# Substitutions in a minibinder against an acyl-CoA thioesterase

The starting design is a helical minibinder of 88 residues, modelled with its first and fourth helices against an acyl-CoA thioesterase from the Terrabacteria group. All structures here are computational predictions, and each outcome is calculated from the modelled interface, not measured.

Target: MPISSTYTKTISIPKSAIDENGHVNNVTYVQWMQDIAVEHYASIGGVQAQGPDATWVIREHRIEYLLPAFENEEIEIRTWVENIRRVRSLRKYEFVRKSDGKVVVKGESDWVFVDVRTGRPLAIPTDVENIFKDPKGL

Starting design: SDEVDEQMLFFASILLALANRDEQLKRYLEEFQSLYRQLEQADEKEKKRLKRKLRKVFREGMKYFKELSKKKPQFRPYYQLVESYFRQ

Co-folded model of the target and the binder:
């Protein structure tokens, strides 16, 4: 079972996301994955819980491009945290086309908790882990 | 003092998130990290000098980031996050 609830956001695909082949550029999905992860984390109190000395950085992306998507299509982006380990978390993503309910892209990212000053991995404090299980506001 | 230090660290955390999306933000991040590494080995006189340099990088980096967010809307939510953090 995932340790966080699912965060969702719907976008309309802008022309700026479309490459010379006429569909969403594969690199753009990486940017959208990072953006929604930061948005979700901020929305549940993660920035306050981690404090100023530490943050999360992406180490790896894994992406399956299942179907092309096109300008002006509405995409529901879904993200959740699957698990947390000592210094890392696994985040998952689904990009769902609203018109037909099909998943166009699936993604995963490994995030590393790091010292802002040095960039070195840090053990994840209990307070930070808990914001996924029990969002700030309790 | 402590508030400014926290603001600088938060800004550096945003730079960590955005470094691969803008070359100048990456250079500011590298400057922060270099200066923080030098602080580890510094005596009290040198710490004062290095902290002044950090504040300069912070001011210049924030000025650049503000202008970047006006020119490229994809950065605006990150700039707004920084501003919200500074106001709390």
């Amino acid at each position: 079972m995932p340790i966080s609830s699912t965060y969702t956001k719907t976008i309309s695909i802008p022309k700026s996301a479309i490459d010379e082949n006429g569909h969403v550029n594969n690199v753009t999905y990486v940017q959208w994955m990072q953006d929604i992860a930061v948005e979700h984390y901020a929305s549940i109190g993660g920035v306050q819980a981690q404090g100023p000395d530490a943050t999360w950085v992406i180490r790896e992306h894994r992406i399956e491009y299942l179907l092309p998507a096109f300008e002006n299509e509405e995409i529901e982006i879904r993200t959740w945290v699957e698990n947390i380990r000592r210094v890392r978390s696994l985040r998952k993503y689904e990009f769902v086309r609203k018109s037909d309910g099909k998943v166009v892209v699936k993604g995963e990212s490994d995030w590393v908790f790091v010292d802002v000053r040095t960039g070195r991995p840090l053990a994840i404090p209990t307070d930070v882990e808990n914001i996924f299980k029990d969002p700030k506001g309790l | 003092s402590d508030e400014v230090d926290e603001q600088m660290l938060f800004f550096a955390s945003i730079l960590l998130a955005l470094a691969n999306r803008d070359e100048q933000l990456k250079r500011y991040l590298e400057e922060f990290q270099s200066l923080y590494r030098q602080l580890e080995q510094a005596d009290e006189k040198e710490k004062k000098r290095l902290k002044r340099k950090l504040r300069k990088v912070f001011r210049e980096g924030m000025k650049y980031f503000k202008e970047l967010s006006k020119k490229k809307p994809q950065f605006r939510p990150y700039y707004q996050l920084v501003e919200s953090y500074f106001r709390q």

Along binder helix 1, E6 and L9 meet the target loop at P52, while F10, S13 and L16 rest on target V47, T55 and V57, respectively. The binder's A17, R21 and Y78 make polar contacts with target Q34 and D35, and Y36 in helix 2 lies against target R117. Each candidate is compared with the parent sequence, the best design so far. Substitutions are always in the binder.

1. What does S13A+L15A+R49K+F86N do to the starting design? It is predicted to be deleterious, and the candidate cannot be placed reliably. Of these residues, only S13 had a steady contact, with target T55. Losing its hydroxyl may matter, although the other substitutions could affect the binder's fold.

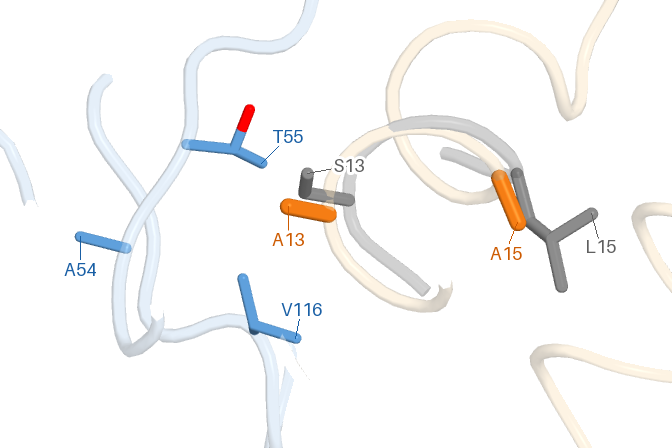
S13A and L15A near target A54, T55 and V116, with old side chains gray, new ones orange and target residues blue. The close-ups each come from a single predicted structure, whose polar contacts are dashed; a bond that most other predictions lack is treated as absent in the text.

2. How does L9W+A12V+L16W+Y78E fare? Predicted affinity is much lower, with no dependable binding position. Bulky tryptophans replace leucines that met target P52 and V57, while glutamate brings negative charge to where Y78 hydrogen-bonded to target D35. Crowding and repulsion are both plausible causes.

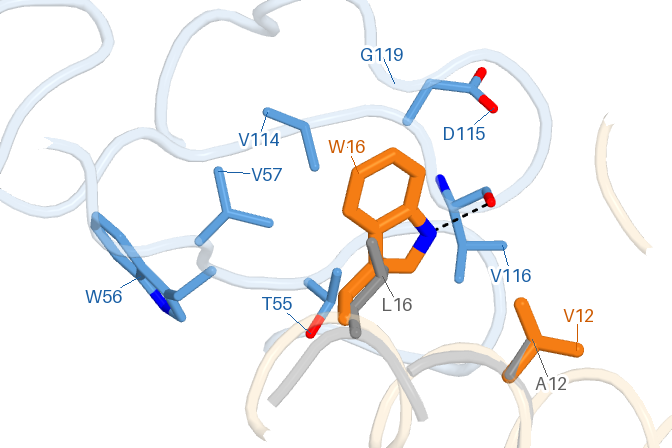
L16W and A12V near target T55, V57, V114 and V116.

3. What follows from L9I+F10V+A12P+Y36W? A large predicted loss, and an uncertain placement. Proline at position 12 could disrupt helix 1, and valine offers less surface than F10 did to target V47. The result cannot be assigned to any one substitution.

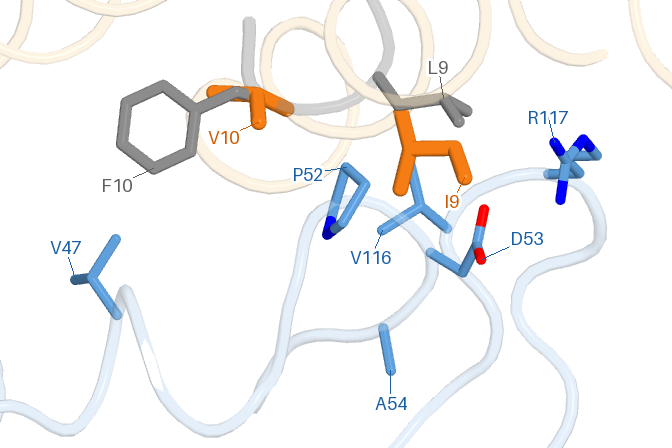
L9I and F10V, laid onto the parent's pose, near target V47, P52 and V116.

4. What about Y36W alone? It is predicted to be strongly beneficial. Tryptophan lies against target R117 as tyrosine did, and its broader ring may suit the arginine's flat, charged end better. Hydrogen bonds also appear from binder R21 to target Q34 and from binder Q33 to the backbone of target V116. This candidate becomes the parent sequence, and its gain suggests that the other substitutions caused the loss in candidate 3.

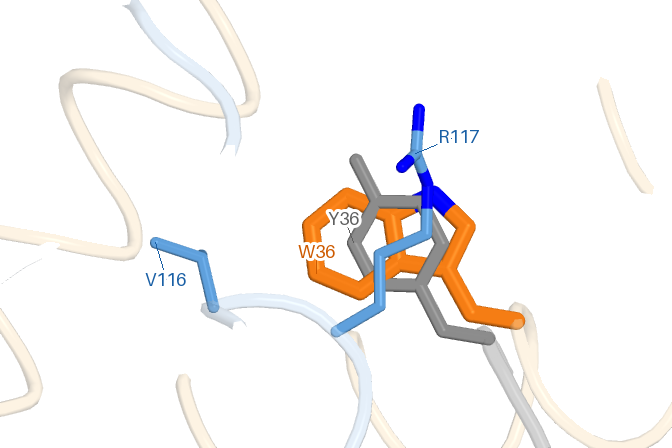
Y36W beside target V116 and R117.

5. How does the new parent respond to L9Q+A12I+L16I+Y78L? The predicted effect is strongly negative, and no reliable complex emerges. Position 9 turns polar where it touched target P52, V116 and R117, and position 78 loses the hydroxyl that bonded to target D35. Either could contribute, as could the branched isoleucines in helix 1.

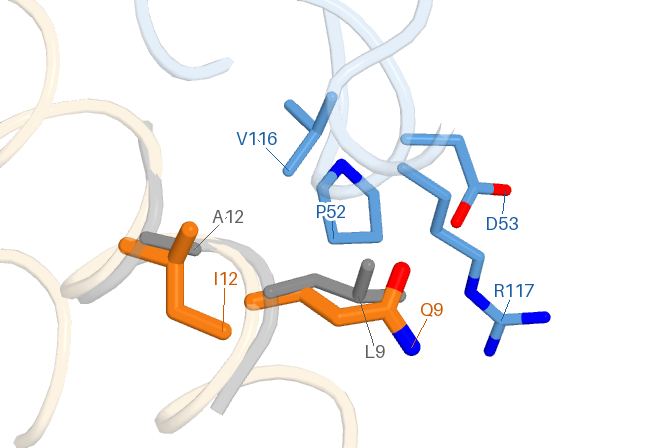
L9Q and A12I near target P52, D53, V116 and R117.

6. What happens with S13A by itself? Predicted affinity falls sharply, and the binder's position becomes uncertain. Serine sat against target T55, and alanine differs only in lacking the hydroxyl. That group seems to help the fit in this pose, though no hydrogen bond is seen to explain so large an effect.

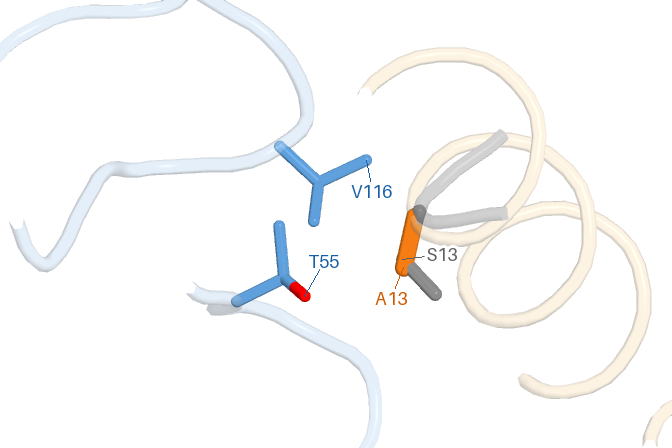
S13A, laid onto the parent's pose, beside target T55 and V116.

7. What is the effect of L16A? It is predicted to be strongly deleterious. Leucine covered target T55, V57 and V116, whereas alanine only grazes the first two. This largely nonpolar patch appears to need a side chain long enough to reach it.

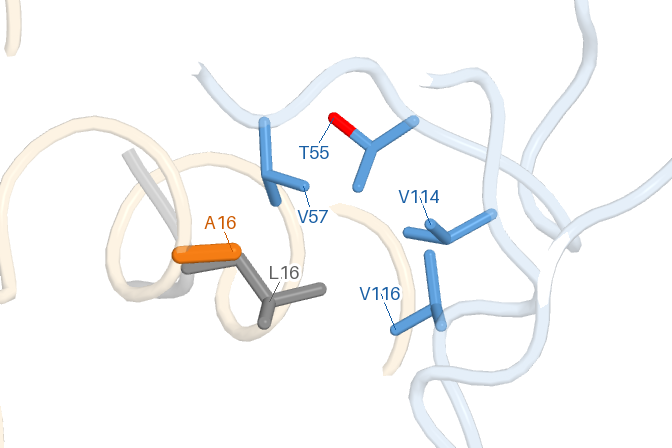
L16A near target T55, V57, V114 and V116.

8. Where does E6D+L9Y+S13L+L16F lead? The predicted effect is about neutral, so the parent sequence stays. The binder adopts a different pose. D6 and Y9 leave target P52 for the area around Q48, L13 moves from target T55 to V38, Y41 and V47, and F16 covers target P52, T55 and V116. The new contacts apparently compensate for the old, but say little about what the original pose tolerates.

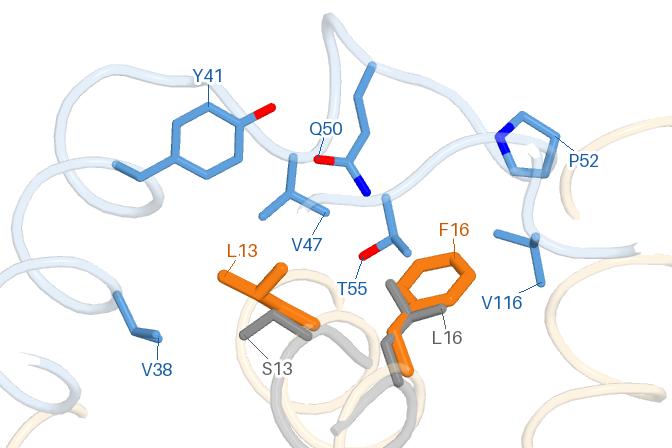
L16F and S13L, with the old binder laid onto the new pose, near target V38, Y41, V47, P52, T55 and V116.

9. How does Q33N compare with the parent? It brings a large predicted loss and no trustworthy placement. Glutamine in helix 2 hydrogen-bonded to the backbone of target V116. Asparagine has the same amide on a chain one carbon shorter, so reach is the likely problem.

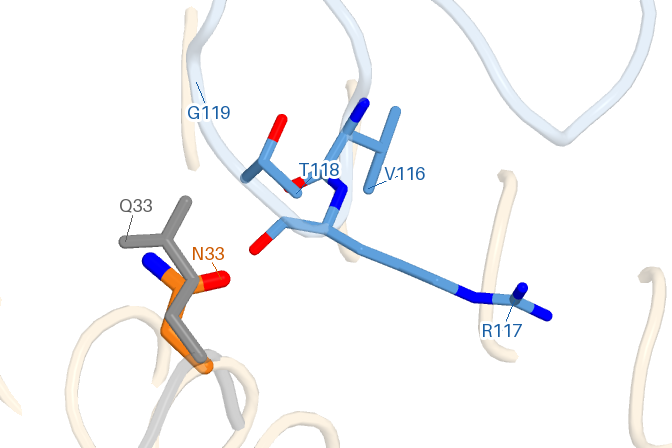
Q33N beside the target loop from V116 to G119.

10. And E6D+F10W+Q33N+Q88E? Predicted affinity is far lower, with the pose unresolved. E6 had touched target P52, F10 met V47, and Q88 skimmed Q48. Since Q33N alone produces a large loss, the other substitutions cannot be judged here.

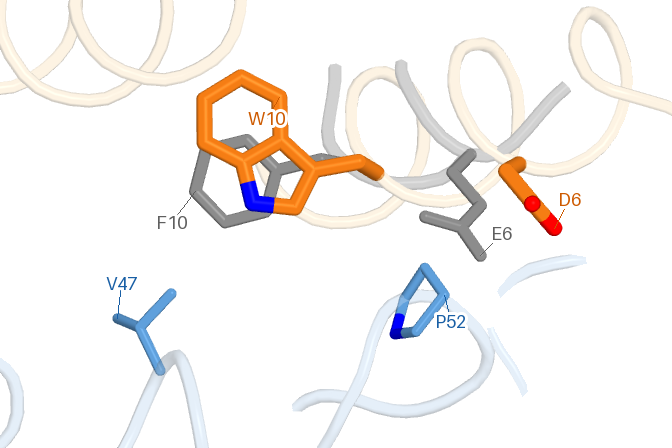
F10W and E6D, laid onto the parent's pose, near target V47 and P52.

11. What comes of A12G+L16V+A17G+Y85E? The combination is predicted to be highly deleterious and has no settled position. The glycines may loosen helix 1, where the A17 backbone bonded to target Q34. Valine also shortens position 16, and glutamate puts a charge where Y85 covered the nonpolar target V47.

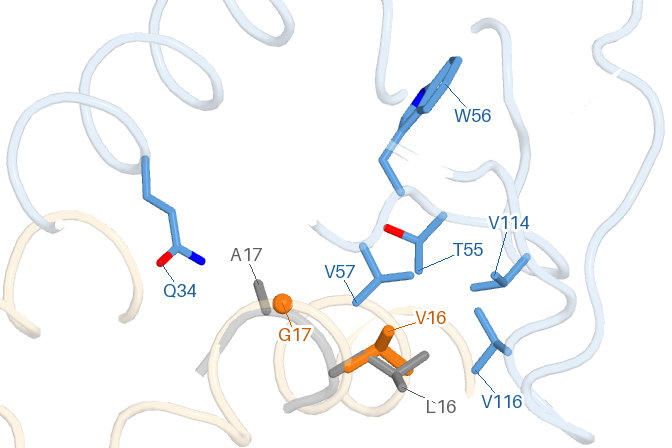
L16V and A17G near target Q34, T55, V57 and V116.

12. What does E6R+A12S+L16A+Q88E give? A strongly negative predicted effect, without a credible pose. L16A, which by itself gives up most of that position's contact with the target, could account for it. Any effect of arginine near target P52, or of the other substitutions, is obscured.

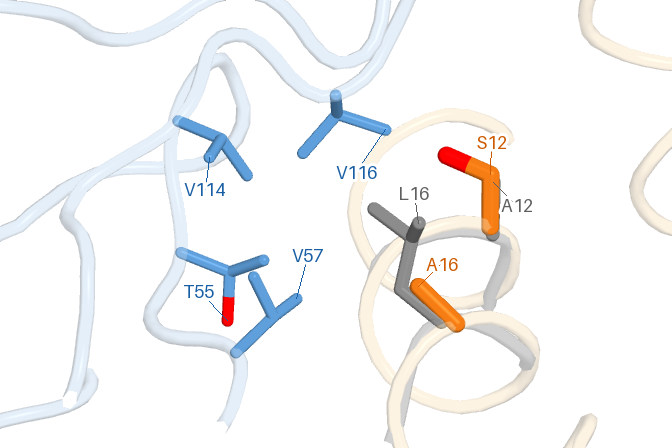
L16A and A12S, laid onto the parent's pose, near target T55, V57 and V116.

13. How does D5E+E6R+L29Y+P77L perform? Predicted affinity is much higher, and this becomes the parent sequence. Three positions without steady contacts now join the interface: the longer E5 forms a salt bridge with target R117, Y29 hydrogen-bonds to the backbone of target V116, and L77 in helix 4 rests against target D35 and E39. R6 keeps the contact with target P52. Meanwhile binder Q33 shifts its bond to the backbone of target T118, and S13 gains contact with target V116, while L16 loses target T55 and V116. The wider interface probably explains the gain, but no substitution is tested alone.

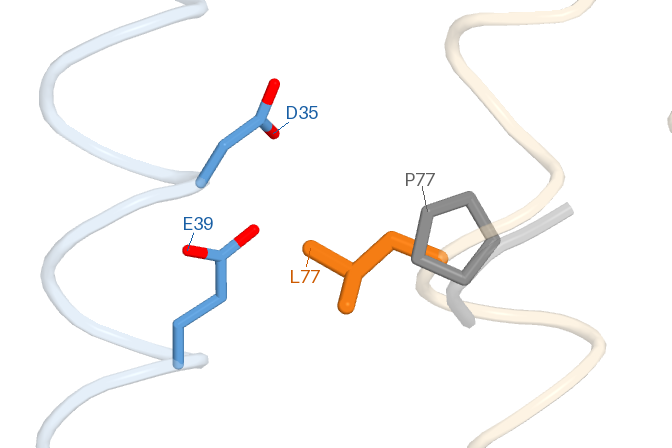
P77L beside target D35 and E39.

14. What does A17M do in this background? It is predicted to be neutral and is not kept. The hydrogen bond to target Q34 persists, as expected for one made by the binder's backbone. Methionine adds contact with target V38, without an evident benefit.

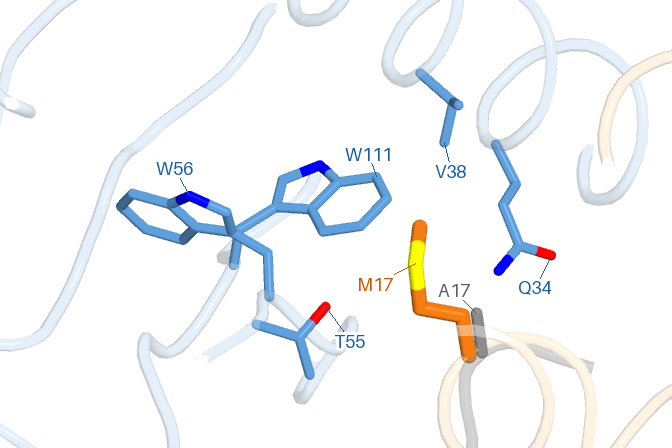
A17M near target Q34, V38, T55, W56 and W111.

15. What is the result of L9A+L16D+Y78L+Y85W? The predicted loss is large, and the placement unreliable. Alanine offers little to target P52, V116 and R117, aspartate puts a charge beside target V57, and leucine cannot hydrogen-bond to target D35. Tryptophan also adds bulk near target V47, so several causes are possible.

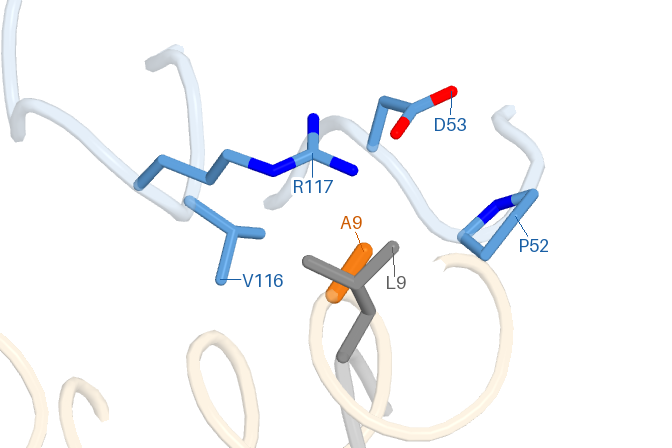
L9A, laid onto the parent's pose, near target P52, V116 and R117.

16. How does W36Q turn out? Predicted affinity drops substantially. Tryptophan touched both target V116 and R117, while glutamine retains only R117. Together with the earlier comparison against tyrosine, this suggests that the loop favors a broad aromatic surface.

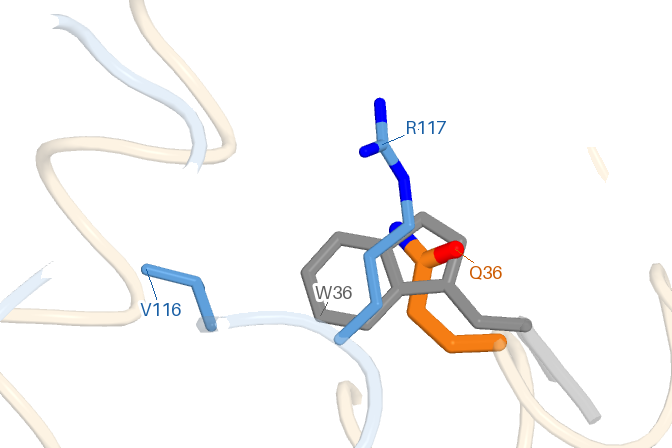
W36Q beside target V116 and R117.

17. What does Q74E change? The predicted effect is neutral, and the parent sequence stands. Glutamine in helix 4 had no steady target contact, and glutamate only brushes target D35, probably too lightly for the like charges to matter.

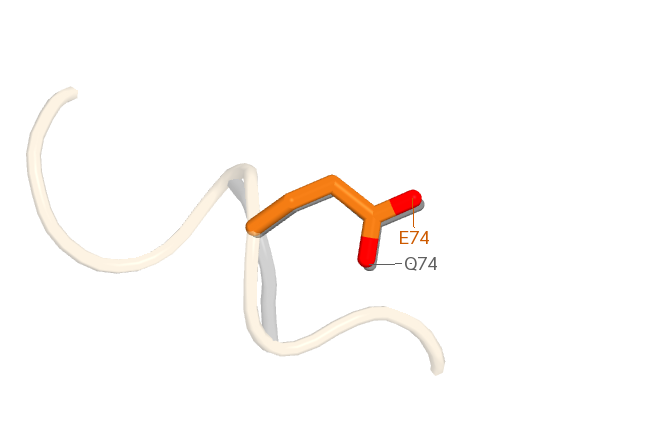
Q74E, with no target residue close enough to be drawn.

The best design is candidate 13, which carries D5E+E6R+L29Y+Y36W+P77L. Its interface is confidently modelled, and its predicted affinity is far higher than that of the starting design.

Final design: SDEVERQMLFFASILLALANRDEQLKRYYEEFQSLWRQLEQADEKEKKRLKRKLRKVFREGMKYFKELSKKKPQFRLYYQLVESYFRQ

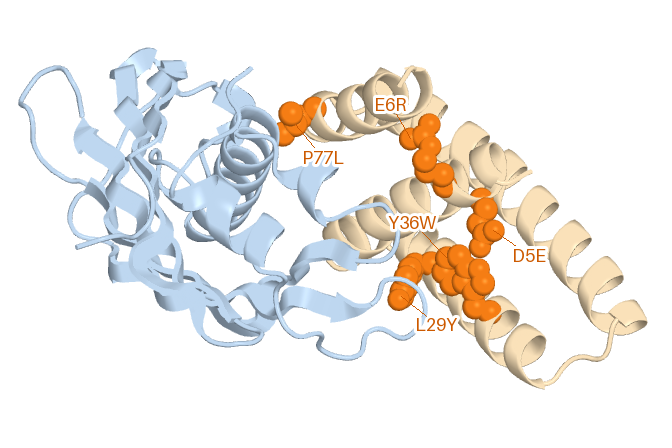
The whole final complex, with the target pale blue, the binder pale orange and side chains that differ from the start shown as orange spheres.

The predictions favor a binder that engages the target loop from V116 to T118 while covering V57. Single substitutions give the clearest guidance: tryptophan at binder position 36 against target V116 and R117, glutamine at 33 to reach the loop's backbone, leucine at 16 over target V57, and serine at 13 beside target T55. E5, R6, Y29 and L77 are favored as a group, adding a salt bridge, a backbone hydrogen bond and contact with the target helix bearing D35.

The best model also keeps binder L9 against target P52, the aromatic F10 and Y85 on target V47, and R21 and Y78 as polar partners for target D35, though none is tested alone. Positions 17 and 74 tolerate methionine and glutamate, respectively. The predictions argue against shortening the side chains at 13, 16, 33 or 36 and, less directly, against proline or glycine within helix 1 or new charges facing the target's nonpolar patches.